The target is a helix-turn-helix transcriptional regulator from Prevotellaceae, possibly just one domain of the protein.

Target sequence: MSDEDWKELADTVEKTIPNFIPRLKNKLNDKDYQICLLIRLGFTTSLIARLLGLSDAAISKSRKTMLKKLCGKIGKPKDFDKYVLQIQ

Starting nanobody, numbered sequentially along the chain: QVQLQESGGGLVQAGDSLRLSCAASGRTSGILIYGWFRQAPGKEREFVAGILTVGGITHYADFVKGRFTISRDNVKNTVYLQMNSLKPEDTAVYYCAAKVNPNGGFTSAEDAYWGQGTQVTVSS

A model of the two together, with the target as the first chain:
């Protein structure tokens, strides 16, 4: 996806889900925020990894790290996915 | 707000191809995801394929195994499902869906606009 595609996707999700900005965008670097946009869209780890040019392991590690950083919890990557999927 | 109309269904034989179309009208500029779902008699509606309007990224159910291709023509506001190598188990009513929010992701029918469906029947 081009930089313009990412901006359009982010704008659409942020308009629909305003808490994405204060809970995620304001707290994360651009790459981690892109991961969150794709999680919110229901993409699998494999598809996210392929779209971002990263390994499955790197995506899983980022999700665990974000869970700890943003939620104060140690857990599995899917626990972070649940947090992201529930943001309204 | 969004109206969807499917077409292209019919009776075909195993191994044949069929192309479904879904014409979208109304307030289409806010649509985030188009999808195809299907429902066989006595079964629940299931995800077949989806396409993201931004960047054209596609996702398929595992049973598709490369046989179906979803595509979109933004100029015509039309989404297609090219179905190749059809099997009797593909027999179902096929529904086009449009989602203006990401709730439930690609594979969920949650908050979707729906067409009326088009019947696909594959005989042995």
């Amino acid at each position: 996806m081009s930089d313009e595609d990412w901006k359009e996707l982010a704008d659409t999700v942020e308009k629909t889900i305003p808490n994405f900005i204060p809970r995620l965008k304001n707290k994360l670097n651009d790459k981690d925020y892109q991961i969150c946009l794709l999680i919110r869209l229901g993409f699998t780890t494999s598809l996210i990894a392929r779209l971002l040019g990263l390994s499955d392991a790197a995506i899983s590690k980022s999700r665990k790290t974000m869970l700890k950083k943003l939620c104060g919890k140690i857990g599995k990557p899917k626990d972070f996915d649940k947090y992201v999927l529930q943001i309204q | 707000q969004v109206q969807l109309q499917e077409s292209g269904g019919g009776l075909v034989q195993a191994g044949d191809s069929l192309r479904l179309s879904c014409a979208a009208s109304g307030r289409t500029s806010g649509i985030l995801i188009y999808g195809w779902f299907r429902q066989a008699p006595g079964k629940e509606r299931e995800f077949v394929a989806g396409i993201l309007t931004v960047g054209g990224i596609t996702h398929y159910a595992d049973f598709v195994k490369g046989r179906f291709t979803i595509s979109r023509d933004n100029v015509k506001n039309t989404v297609y499902l090219q179905m190749n190598s059809l099997k009797p188990e593909d027999t179902a009513v096929y529904y086009c869906a449009a989602k203006v929010n990401p709730n439930g992701g690609f594979t969920s029918a949650e908050d979707a606009y729906w067409g009326q469906g088009t019947q696909v029947t594959v005989s042995s």

All structures and binding outcomes here come from computer predictions, not from measurements.

## Candidate 1: Pro102Val

Pro102Val, in the nanobody's CDR3, is predicted to be very damaging. The proline rests against the target's Ile17, Arg40 and Leu41, while the valine version finds no reliable binding position. Valine is also nonpolar, so the ring's shape or its restraint on the backbone may be what matters. The starting design remains the incumbent.

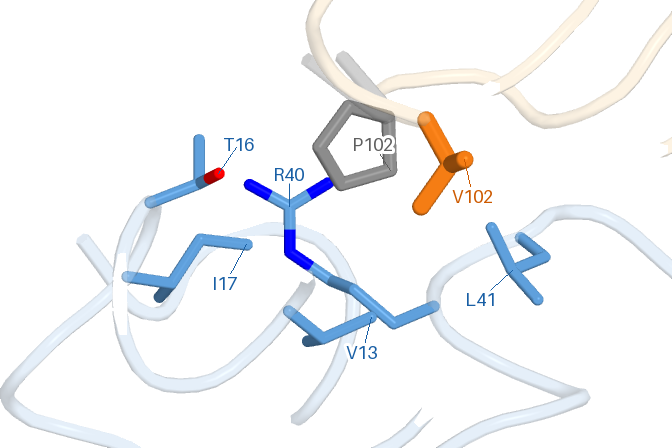
Pro102Val laid onto the incumbent's pose near target Ile17, Arg40 and Leu41, with the old side chain gray, the new one orange and target residues blue. Throughout, dashed lines are the polar contacts of just the one model drawn; the discussion ignores those that don't recur across predictions.

## Candidate 2: Phe106Arg

The CDR3 mutation Phe106Arg is predicted to be highly harmful, and is dropped. The phenylalanine lies against target Phe43, and its backbone hydrogen-bonds to that of target Leu41. With arginine, the complex cannot be modelled with confidence. A flexible, charged side chain is probably a poor partner for this oily patch.

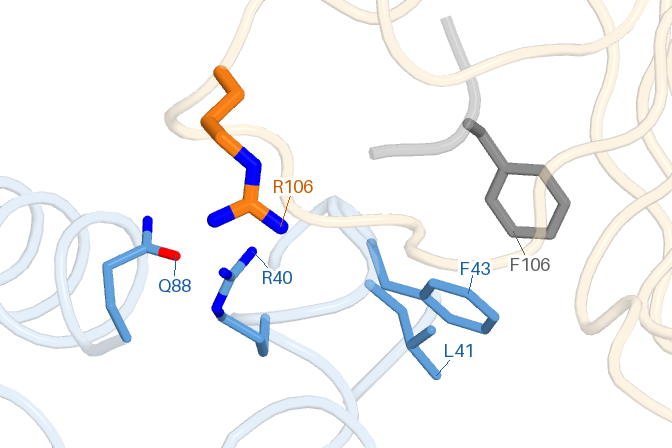
Phe106Arg overlaid on the incumbent's pose, with target Arg40, Leu41, Phe43 and Gln88.

## Candidate 3: Val100Asn

Val100Asn, also in CDR3, is predicted to be tolerated, with essentially no change. The valine only grazes target Thr16, and asparagine makes no consistent contact, so there seems to be little to lose here. With nothing gained, the incumbent stays.

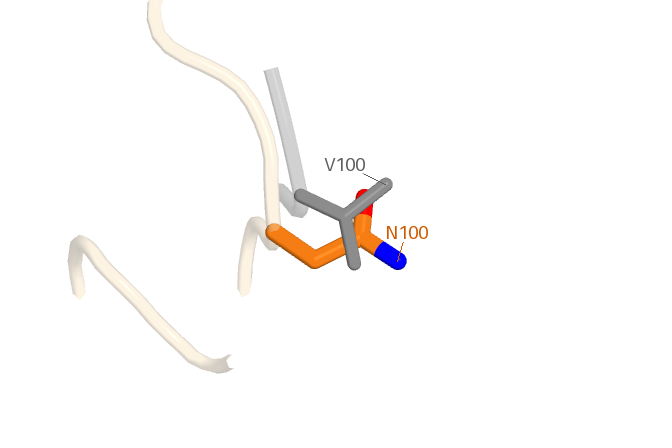
Val100Asn, with no target residue close enough to be drawn.

## Candidate 4: Val54Trp

In CDR2, Val54Trp is predicted to be severely damaging. The valine nestles against Asp5, Glu8 and Leu9 on a target helix, whereas the tryptophan variant has no dependable docked position. The large ring is likely too much for a spot that suits a compact side chain. Valine is kept.

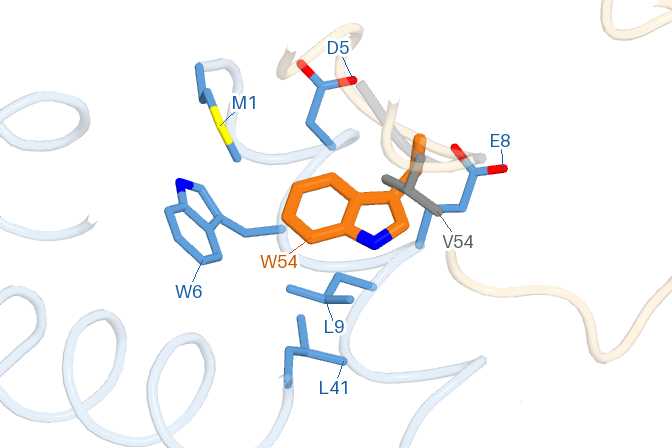
Val54Trp among target residues including Asp5, Glu8 and Leu9.

## Candidate 5: Leu52Val

Shortening a CDR2 side chain with Leu52Val is predicted to be harmful. Leucine presses against the target's Leu9 and Leu41, but valine merely brushes its Leu9 and Phe43. Both residues are hydrophobic, which suggests that the loss comes down to reach. The incumbent keeps its leucine.

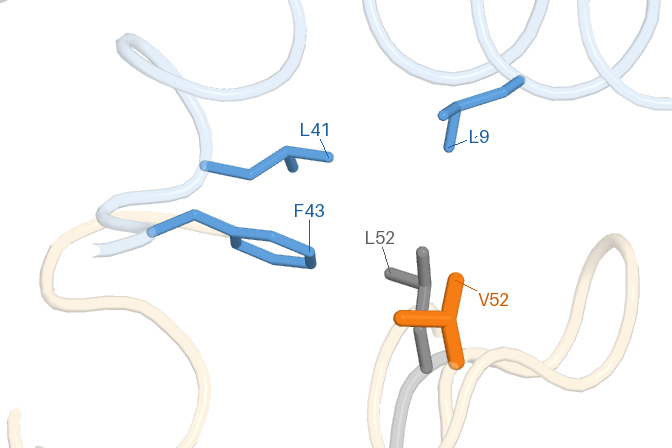
Leu52Val beside target Leu9, Leu41 and Phe43.

## Candidate 6: Phe106Asn

Phe106Asn is predicted to be damaging, though less so than arginine. Asparagine only skims target Leu41, Gly42 and Phe43, giving up both the aromatic packing and the backbone hydrogen bond. Elsewhere, binder Leu32 gains contact with target Val13, and binder Leu52 with target Phe43, but these do not compensate. Both replacements point to a need for a large nonpolar side chain, and phenylalanine stays.

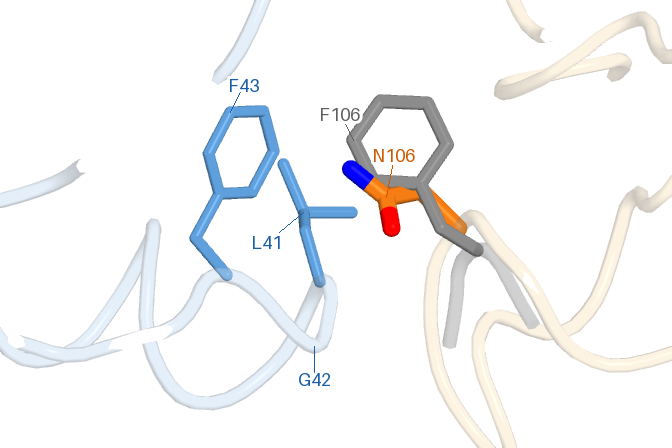
Phe106Asn next to target Leu41, Gly42 and Phe43.

## Candidate 7: Val54Asn

Val54Asn is predicted to be very harmful and is set aside. Valine's packing against target Asp5, Glu8 and Leu9 gives way to an uncertain binding position. Asparagine is close to valine in size, and a polar group might seem suited to acidic neighbours. Taken with the tryptophan result, this suggests that the site needs a side chain that is both compact and nonpolar, perhaps to cover target Leu9.

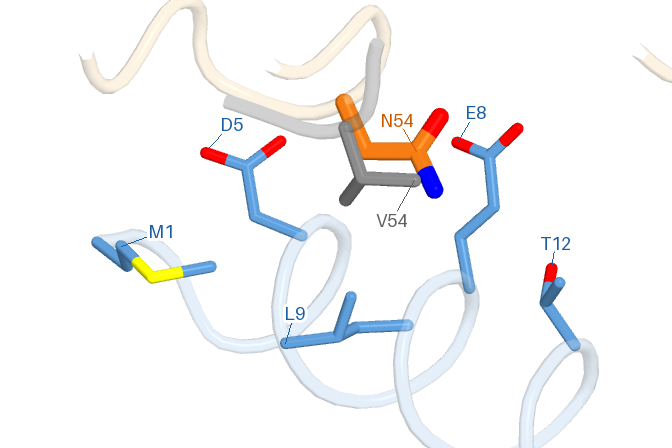
Val54Asn with nearby target residues, including Asp5, Glu8, Leu9 and Thr12.

## Candidate 8: Val100Thr

Swapping a methyl for a hydroxyl, Val100Thr is predicted to be harmless, leaving the outcome about level. The faint touch on target Thr16 disappears with nothing steady in its place. Binder His59 picks up target Leu47, while binder Leu32 lets go of target Leu41. Position 100 again looks peripheral, and the incumbent is unchanged.

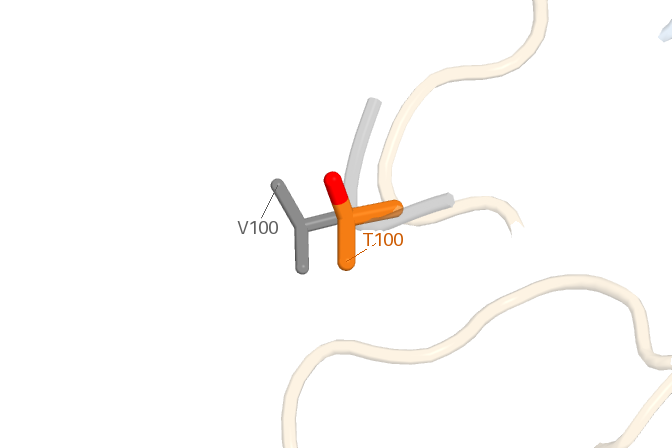
Val100Thr, with no target residue near enough to appear.

## Candidate 9: Gly55Asp

Gly55Asp, in CDR2, is predicted to be strongly damaging. The glycine lightly touches target Asp5, and with aspartate no convincing complex emerges. Repulsion between the acids could contribute, though simply adding a side chain may disturb a loop that relies on glycine. The mutation is discarded.

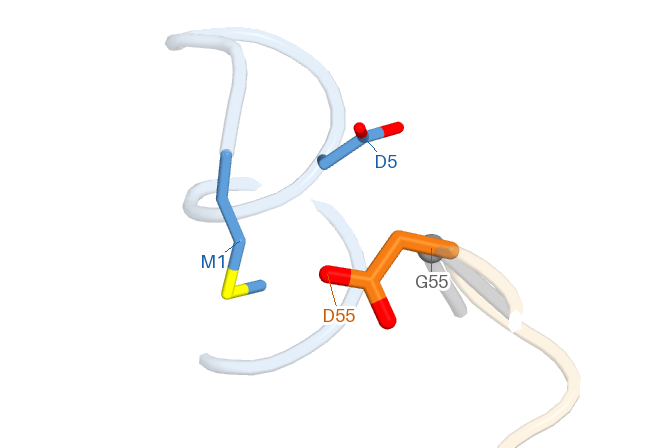
Gly55Asp near target Met1 and Asp5.

## Candidate 10: Gly105Leu

Gly105Leu, in CDR3, is predicted to be advantageous. Like the glycine, the leucine only grazes target Leu41 and Gly42, so its own contacts do not explain the gain. The changes lie elsewhere: binder Phe106 forms a backbone hydrogen bond with target Gly42, while packing is lost between binder Leu32 and target Leu41, and between binder Pro102 and target Arg40. Leucine may settle the loop into a more favorable shape. This candidate becomes the incumbent.

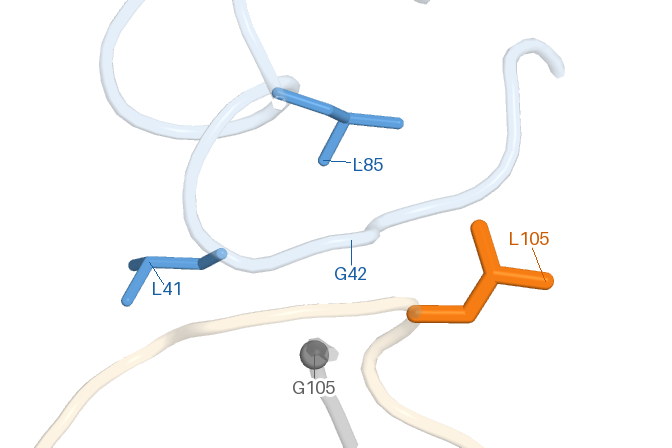
Gly105Leu alongside target Leu41, Gly42 and Leu85.

## Candidate 11: Ile57Phe

Added to that incumbent, the CDR2 mutation Ile57Phe is predicted to be helpful. The isoleucine contacts the target's Met1 and Leu51. Phenylalanine gives up target Met1 but spreads across target Phe43, Leu47 and Leu51, and its broad ring plausibly covers this hydrophobic patch more fully. The new incumbent carries Gly105Leu + Ile57Phe.

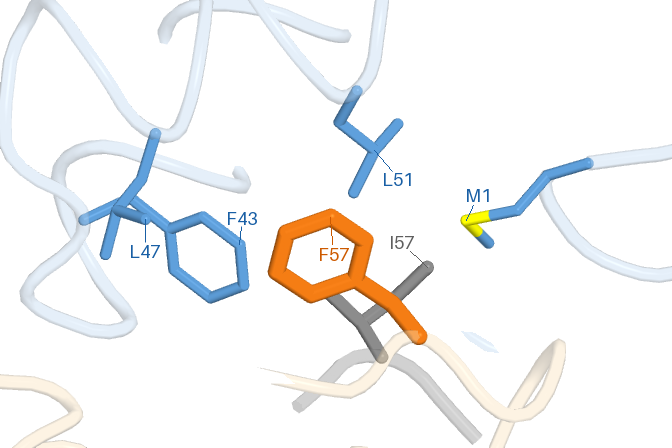
Ile57Phe with target Met1, Phe43, Leu47 and Leu51.

## Candidate 12: Leu105Ile

Leu105Ile is predicted to be highly damaging, despite exchanging one isomer for another. Leucine just brushes target Leu41 and Gly42, while isoleucine actually packs against that glycine, so the contacts offer no clear explanation. Isoleucine branches right beside the backbone, unlike leucine, and may strain a loop shape that both leucine and glycine can adopt. Leucine is retained.

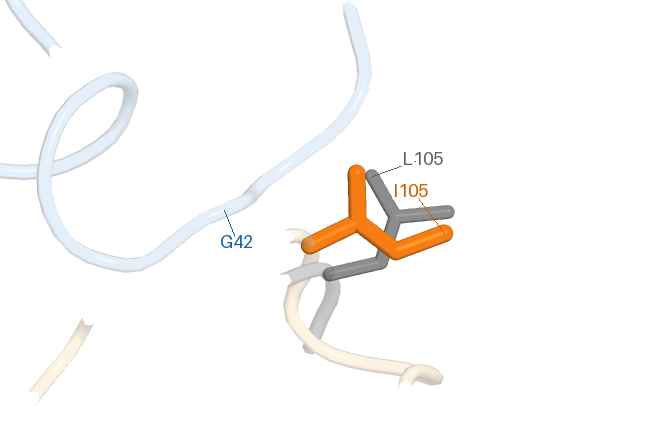
Leu105Ile beside target Gly42.

## Candidate 13: Gly55Val

Gly55Val is predicted to be severely harmful. Glycine sits at the fringe of target Met1 and Asp5, and valine makes firmer contact with the methionine. Since an uncharged residue fares badly too, charge is unlikely to be the whole problem at this position. Tight space or a backbone geometry that favors glycine would fit both results. The incumbent stands.

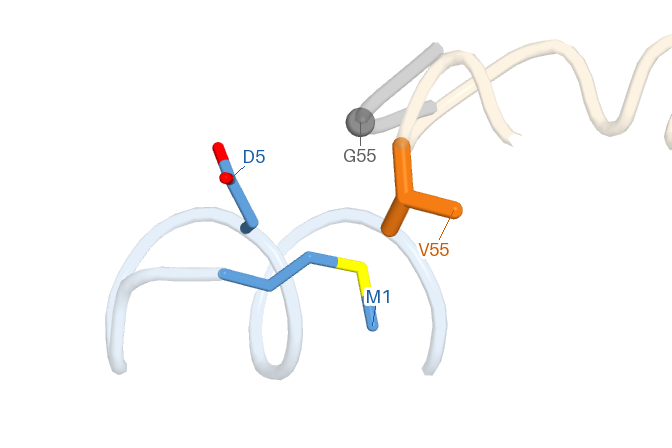
Gly55Val next to target Met1 and Asp5.

## Candidate 14: His59Ile

Another CDR2 mutation, His59Ile, is predicted to be very damaging. The histidine leans on target Leu47, but the isoleucine variant has no trustworthy placement on the target. A hydrophobic neighbour does not guarantee that a more hydrophobic residue will fit, and histidine's flat ring or its polarity may be needed. Histidine stays.

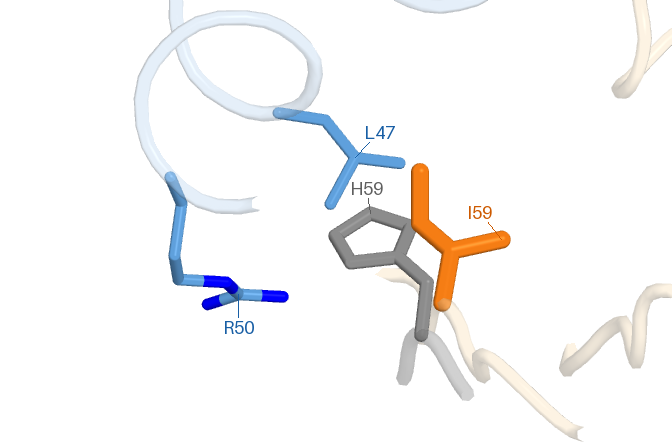
His59Ile near target Leu47 and Arg50.

## Candidate 15: Gly55Ala

Gly55Ala adds only a methyl group and is predicted to be harmful, although less so than valine. Alanine packs against target Met1 and Asp5, which glycine barely reaches. New hydrogen bonds also join the backbone of binder Val100 to target Thr16, and binder Asn103 to target Gln88. These extra contacts do not account for the decline. A milder penalty for the smallest side chain is consistent with crowding or loop strain, and glycine is kept.

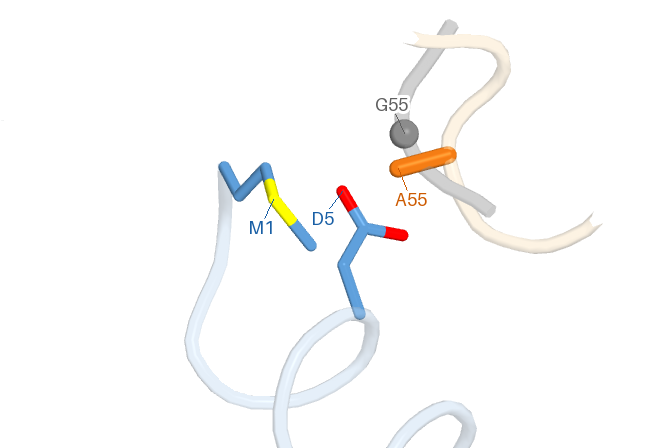
Gly55Ala alongside target Met1 and Asp5.

## Candidate 16: Gly104Asp

In CDR3, Gly104Asp is predicted to be strongly harmful and is not adopted. The glycine lies lightly against target Leu41 and Gly42, and the aspartate variant cannot be placed reliably. The cause could be a charge brought up to a nonpolar surface or the loss of glycine's backbone freedom, and this mutation cannot distinguish them.

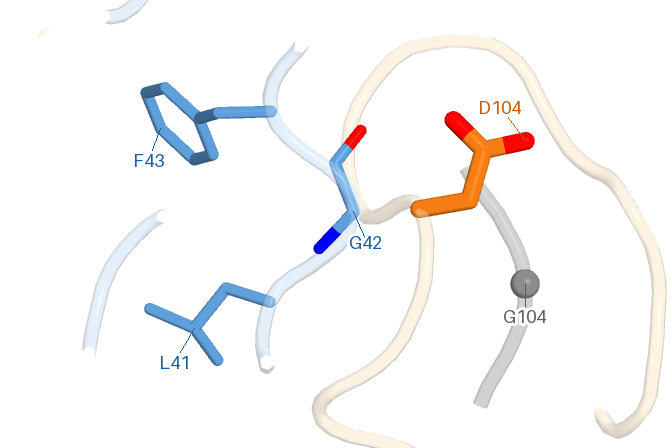
Gly104Asp laid onto the incumbent's pose, with target Leu41, Gly42 and Phe43.

## Candidate 17: Pro102Ala

Pro102Ala is predicted to be severely damaging. In the incumbent, the proline packs against target Ile17, Arg40 and Leu41, and its backbone hydrogen-bonds to that arginine. With alanine, the binding position becomes uncertain. Alanine offers less surface and a looser backbone, either of which could matter, so proline remains.

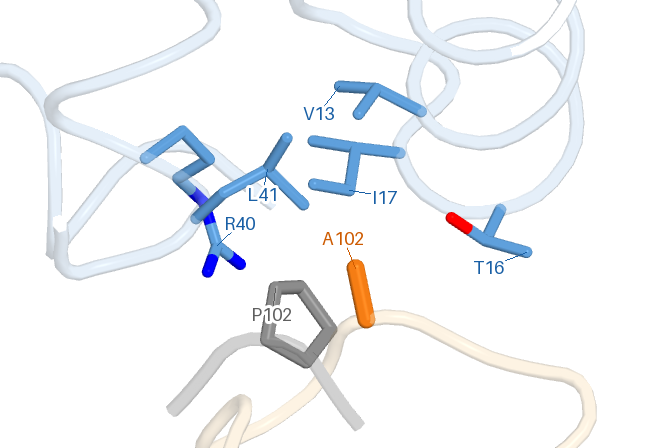
Pro102Ala among target residues including Ile17, Arg40 and Leu41.

## Candidate 18: Pro102Val

Tested on the current incumbent, Pro102Val is again predicted to be very harmful. This time valine reproduces the proline's packing against target Ile17, Arg40 and Leu41, along with the backbone hydrogen bond to the arginine. The contacts therefore leave the drop unexplained. All the replacements here are consistent with the proline ring holding CDR3 in shape, and the incumbent is kept.

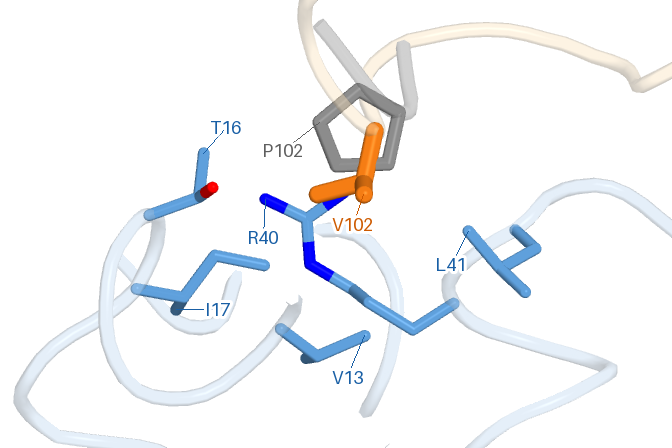
Pro102Val with target Val13, Thr16, Ile17, Arg40 and Leu41.

## The resulting design

The best design overall is Gly105Leu + Ile57Phe. It is predicted to bind far better than the starting nanobody, with moderate confidence in the modelled interface.

Final sequence: QVQLQESGGGLVQAGDSLRLSCAASGRTSGILIYGWFRQAPGKEREFVAGILTVGGFTHYADFVKGRFTISRDNVKNTVYLQMNSLKPEDTAVYYCAAKVNPNGLFTSAEDAYWGQGTQVTVSS

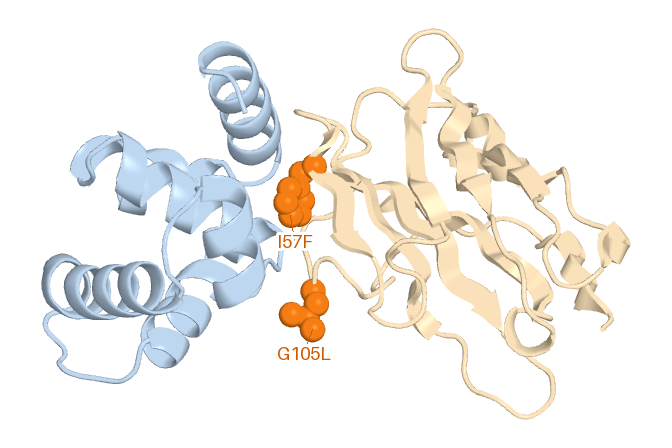
The whole final complex, with the target pale blue, the binder pale orange and the side chains changed by Gly105Leu + Ile57Phe as orange spheres.

The predictions favor a binder that covers this target's hydrophobic surface with closely fitted side chains from CDR2 and CDR3. Aromatic rings at binder positions 57 and 106 suit target Phe43 and Leu47, with Phe57 also reaching target Leu51 and binder His59 flanking target Leu47. Around target Leu9, the preference is for leucine's reach at binder position 52 and a compact, nonpolar valine at 54.

In CDR3, the predictions favor proline at 102 against target Ile17, Arg40 and Leu41, and leucine at 105, probably for loop shape. Hydrogen bonds link binder Pro102 and Asn103 to target Arg40, and binder Phe106 to target Gly42. Binder Leu32 in CDR1 rests on target Thr12, though neither it nor Asn103 is tested by mutation. Binder position 100 accepts small polar residues without benefit.

The changes predicted to be worth avoiding in the binder are polar or charged residues at 54 and 106, a bulky ring at 54, a shorter side chain at 52, isoleucine at 59 or 105, aspartate at 104, and replacement of Gly55 or Pro102. Near these loop glycines and the proline, the predictions appear to favor preserving backbone shape over adding contacts.